Interviewer: The target is a bacterial cyclase: MQVTAKVTIQNATYEAWYDFFLSYADRRGNFVKNEKVEKISSNEAKVSFEIIDLEGLTELSASKEIIEKEAEMGVATEII

The starting antibody Fv, with heavy (HC) and light (LC) chains each numbered sequentially, is: VH: QITLKESGPTLVKPTQTLTLTCTVSGFSDDDPIIHWIRQPPGKALEWLGVIFKPRFKMYNAAFMSRLTITKDNSKNQVVLTMNNMDPVDTATYYCARGGTNDWYFEYWGQGTLVTVSS VL: DIQMTQSPSSLSASVGDRVTITCKASQDIDDELAWYQQKPGKAPKLLIYDADTLETGVPDRFSGSGYGTDFTFTISSLQPEDIATYFCQQYKITPLTFGQGTKLEIK

Designer: All structures and effects on binding here are computed predictions, untested by experiment.

Interviewer: Will the target be bound less tightly after LC T94→S?

Designer: No, far more tightly, the predictions say, so this candidate becomes the current lead. Threonine in this CDR-L3 position rests against target M1. Serine keeps that contact, reaches target V3, and hydrogen-bonds to the backbone of target Q2 and I80. HC Y59 also gains a backbone hydrogen bond with target I79. Shedding a methyl group may let the loop settle closer to these strands.

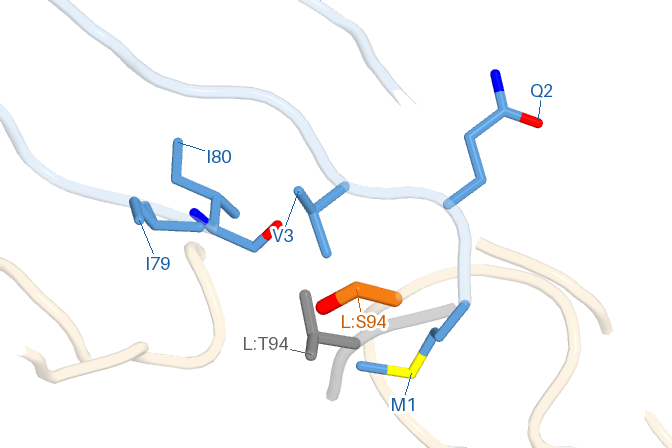
LC T94→S, with the old side chain gray, the new one orange, and target M1, Q2, V3, I79 and I80 blue. Here and below, any dashes link polar atoms that lie close in one sampled model; the text counts only contacts that most of the models share.

Interviewer: With HC K53→N, is binding tightened or loosened?

Designer: Seemingly neither, as modeled, so the lead stands. Lysine in CDR-H2 only grazes target T58, whereas asparagine hydrogen-bonds to that residue's backbone and to target S61. Contacts lost elsewhere, with target M1 and V3, may offset the gain.

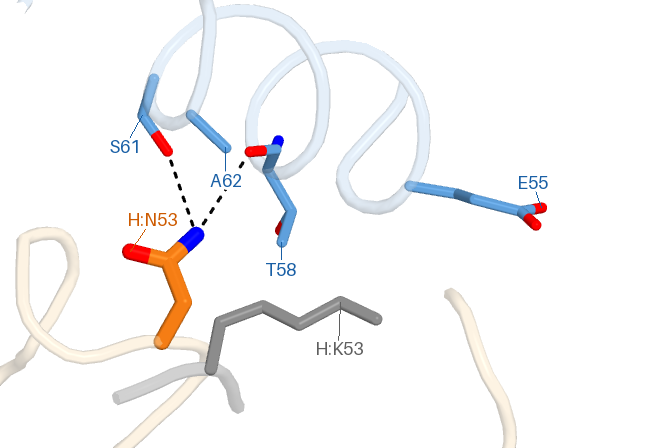
HC K53→N beside target E55, T58, S61 and A62.

Interviewer: Is HC M58→D something I'd regret ordering, binding-wise?

Designer: Probably; predicted binding gets far worse. Methionine lies against target M1, V3 and I79, and with aspartate the complex cannot be modeled reliably. Burying a charge in that hydrophobic patch is likely costly.

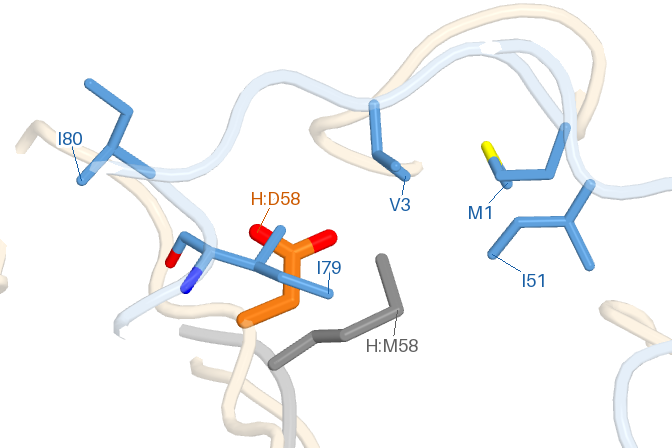
HC M58→D with target M1, V3 and I79.

Interviewer: If the binder carried HC F52→K + LC S94→Q, would binding get stronger?

Designer: No, it is expected to weaken greatly. In the lead, HC F52 covers target L54, E55 and T58, while LC S94 sits against the strands. This candidate has no dependable placement. Lost aromatic packing or crowding by glutamine could be responsible, but their effects can't be separated.

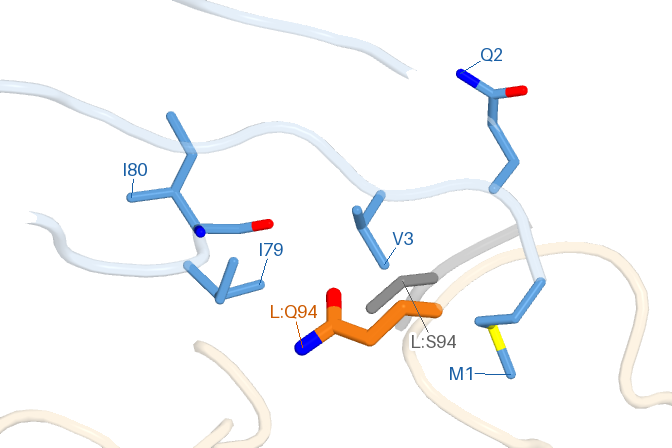
LC S94→Q near target M1, Q2, V3 and I80.

Interviewer: Will the target be held less tightly after HC K57→Y?

Designer: Yes, less tightly, by prediction. Lysine skims target I79, and tyrosine merely brushes target T77, E78 and I79. Meanwhile HC M58 and LC S94 lose their hold on target V3, and the serine also leaves target M1. The ring may disturb nearby packing while adding little.

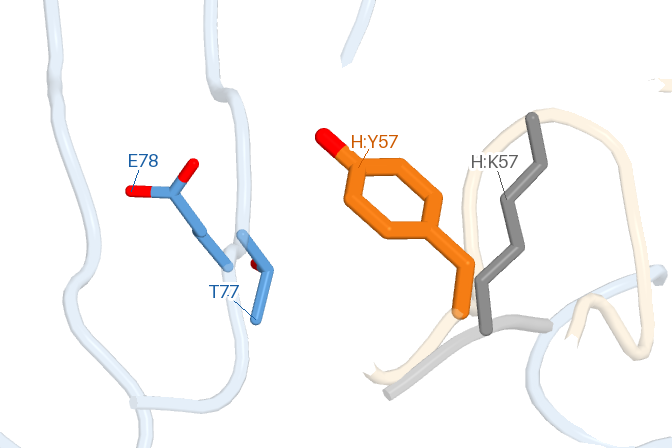
HC K57→Y next to target T77 and E78.

Interviewer: Does HC W103→L tighten binding or loosen it?

Designer: Neither, going by the modeling. Like tryptophan, leucine in this CDR-H3 position meets target M1 and L54, so a smaller hydrophobic group seems adequate. LC K92 gains a salt bridge to target E50, while LC S94 loses its contacts with target V3 and I80. The lead keeps tryptophan.

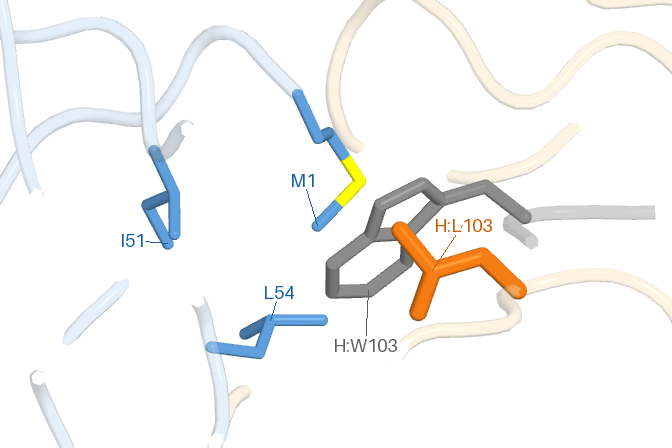
HC W103→L with target M1, I51 and L54.

Interviewer: Would I regret ordering HC R55→F + HC N101→F?

Designer: Not really; computed binding is about unchanged, though neither mutation is kept. HC R55 leans on target I67, while its replacement finds no lasting partner. At HC 101, a hydrogen bond to the backbone of target L54 gives way to packing against target D53. HC T100 now bonds to that same L54 backbone, perhaps compensating.

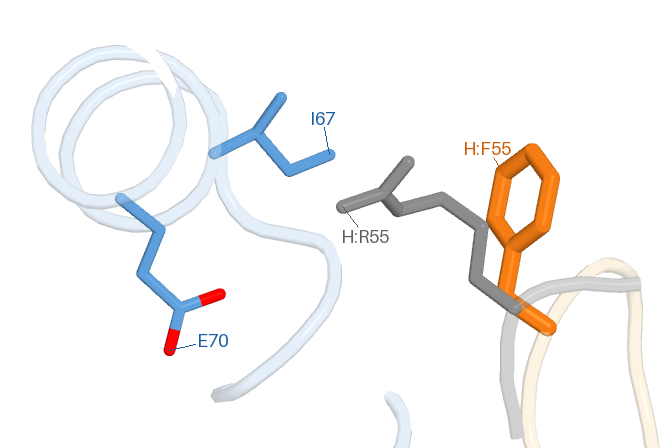
HC R55→F beside target I67 and E70.

Interviewer: If the binder carried LC S94→R + LC L96→F, would it bind more strongly?

Designer: No, predicted binding is much weaker, and no trustworthy arrangement emerges. Both original residues touch target M1. Enlarging them together plausibly overcrowds that spot, although neither can be blamed alone.

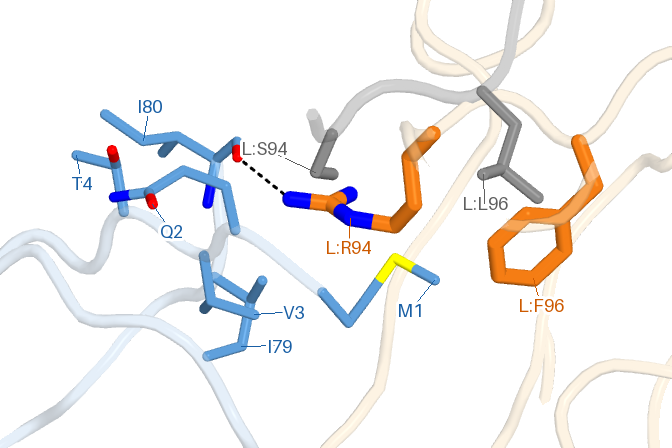
LC S94→R + LC L96→F around target M1, Q2 and V3.

Interviewer: Will the target be bound less tightly after HC F56→V?

Designer: Yes, less tightly in the model. Phenylalanine spans target L54, L57 and T58 on the helix and I79 on a strand. Valine touches target S61 and A62 instead. It seems too short to bridge helix and strand, and a new salt bridge from HC K53 to target E59 doesn't make up the difference.

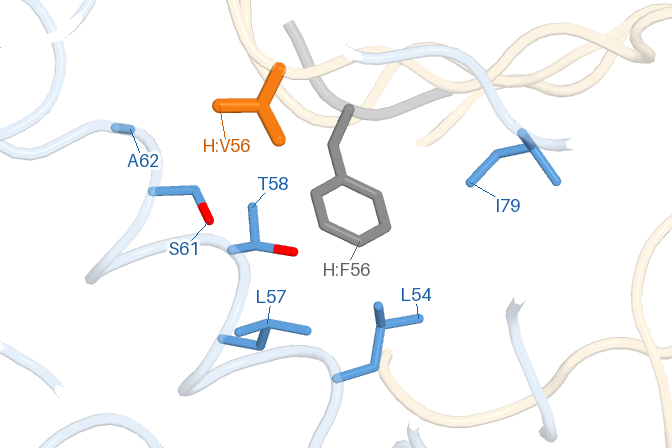
HC F56→V among target L54, L57, T58, S61, A62 and I79.

Interviewer: With HC M58→I, is binding tightened or loosened?

Designer: Tightened, by the look of the prediction, making this the current lead. The side chain still contacts target V3 and I79 but trades M1 for I80. Branched and less flexible than methionine, isoleucine may fit these hydrophobic strands more snugly. LC S94 loses its hydrogen bond to target I80, so that bond appears dispensable.

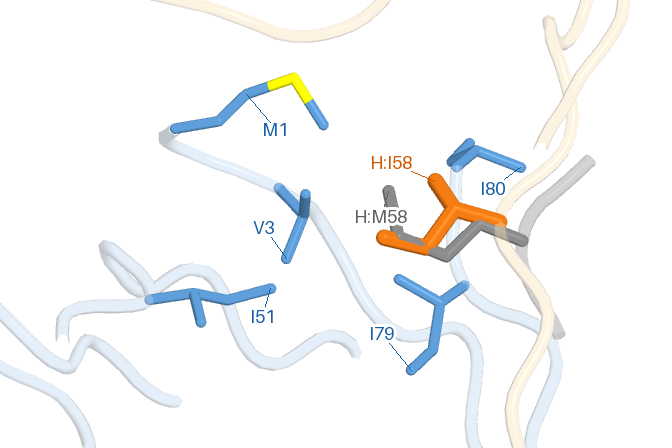
HC M58→I with target M1, V3, I79 and I80.

Interviewer: Is HC G98→Q a mutation I'd regret ordering?

Designer: Not really; binding is predicted to hold level, and the lead stays. Glycine has no persistent contact with the target, and glutamine only just reaches target L54. Meanwhile HC I33 slips off that leucine, and HC F52 off target E55.

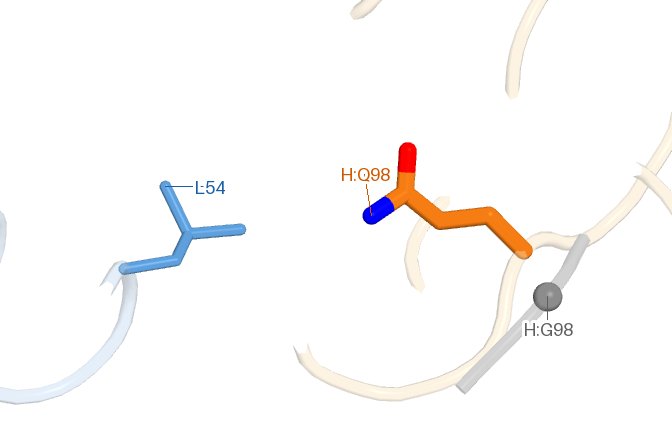
HC G98→Q near target L54.

Interviewer: Would binding get stronger with HC F52→S?

Designer: No, it is expected to stay about the same. The ring lies across target L54, E55 and T58; serine retains only T58 but adds a hydrogen bond to it. New hydrogen bonds from HC N101 to target D53 and the E55 backbone may help replace the lost packing. The lead retains phenylalanine.

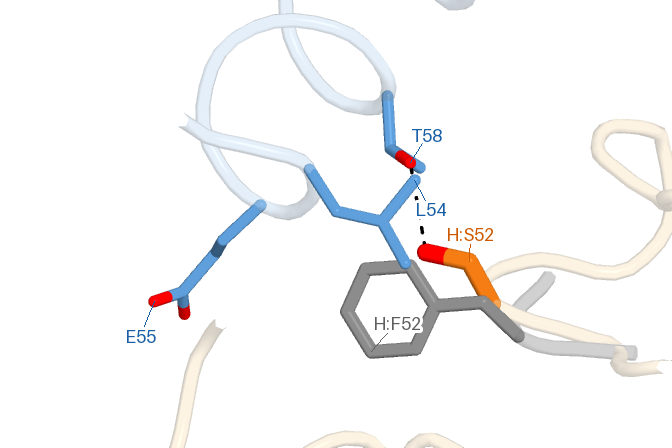
HC F52→S beside target L54, E55 and T58.

Interviewer: Will the target be held less tightly after HC W103→K + LC S94→H?

Designer: Yes, far less tightly, according to the prediction, which yields no credible binding geometry. Tryptophan contacts target M1, I51 and L54, a greasy surface that probably suits lysine poorly. Histidine may also disrupt the backbone pairing that serine makes with target Q2. Either or both could be at fault.

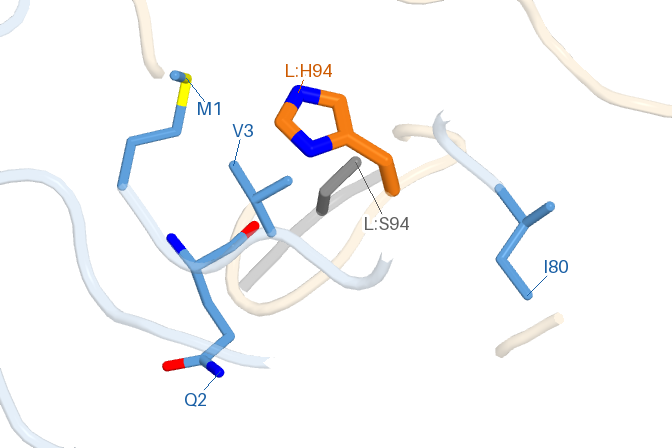
LC S94→H with target M1, Q2, V3 and I80.

Interviewer: With HC K53→N + HC G98→Q, is binding tightened or loosened?

Designer: Tightened, as modeled, and this candidate becomes the current lead. Asparagine again replaces lysine's glancing contact with hydrogen bonds to target S61 and the T58 backbone. Glutamine brushes target L54, where glycine makes no steady contact, while HC I33 and HC F52 give up some packing. Each mutation is neutral alone, though the asparagine's solo result comes before HC M58→I. The contacts don't explain why the pair helps.

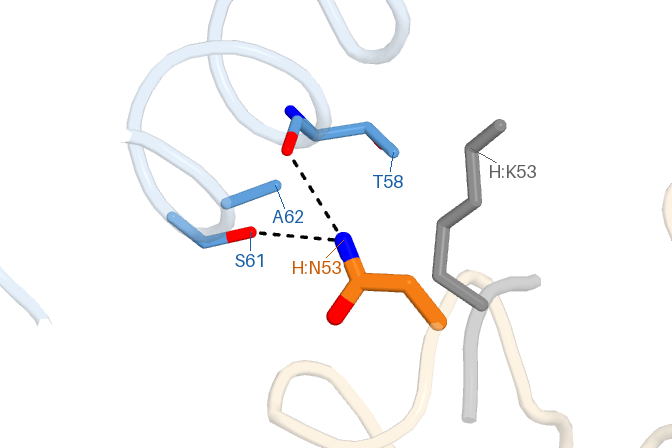
HC K53→N alongside target T58, S61 and A62.

Interviewer: Would I regret ordering HC I58→F?

Designer: Probably; computed binding gets much worse. Phenylalanine keeps target V3 and I79 but exchanges I80 for I51. HC F56 also loses target I79, and LC S94 loses target M1. The ring is presumably bulky enough to displace its neighbors, so hydrophobicity alone seems insufficient here.

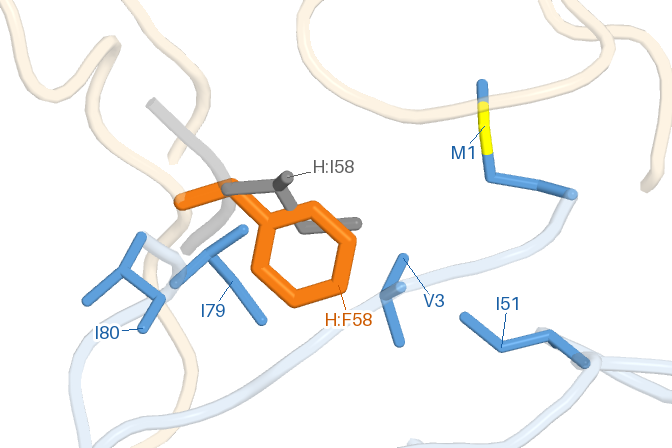
HC I58→F among target V3, I51, I79 and I80.

Interviewer: Which candidate ranks best overall?

Designer: The one carrying LC T94→S + HC M58→I + HC K53→N + HC G98→Q. It is predicted to bind far better than the start, with a confidently modeled interface.

Its sequence is: VH: QITLKESGPTLVKPTQTLTLTCTVSGFSDDDPIIHWIRQPPGKALEWLGVIFNPRFKIYNAAFMSRLTITKDNSKNQVVLTMNNMDPVDTATYYCARQGTNDWYFEYWGQGTLVTVSS VL: DIQMTQSPSSLSASVGDRVTITCKASQDIDDELAWYQQKPGKAPKLLIYDADTLETGVPDRFSGSGYGTDFTFTISSLQPEDIATYFCQQYKISPLTFGQGTKLEIK

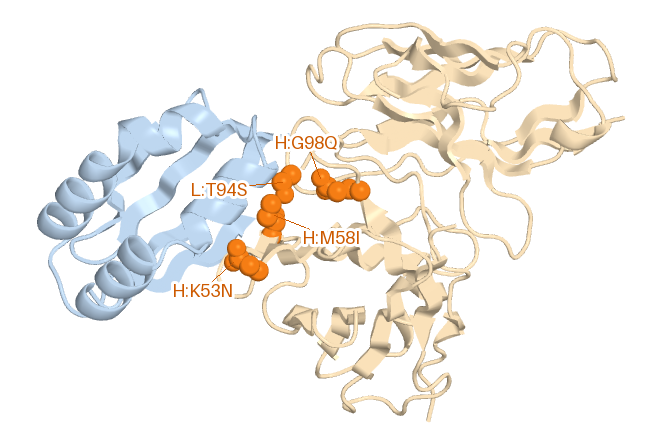
The whole final complex, with the target pale blue, the binder pale orange, and side chains that differ from the start as orange spheres.

Interviewer: What does this target want from a binder?

Designer: The predictions favor a close fit against its strands. That means a small serine at LC 94, isoleucine at HC 58 against target V3, I79 and I80, and backbone hydrogen bonds to target Q2 and I79. They also favor an aromatic ring at HC 56 bridging helix and strand, and a hydrophobic residue at HC 103 over target M1 and L54. Along the helix, asparagine at HC 53 helps when joined by glutamine at HC 98, while HC 52 accepts phenylalanine or serine.

They argue against aspartate or phenylalanine at HC 58, valine at HC 56 and tyrosine at HC 57. Bulk at LC 94 also looks risky: threonine trails serine, and every candidate with something larger fares far worse than its lead, although each carries a second mutation.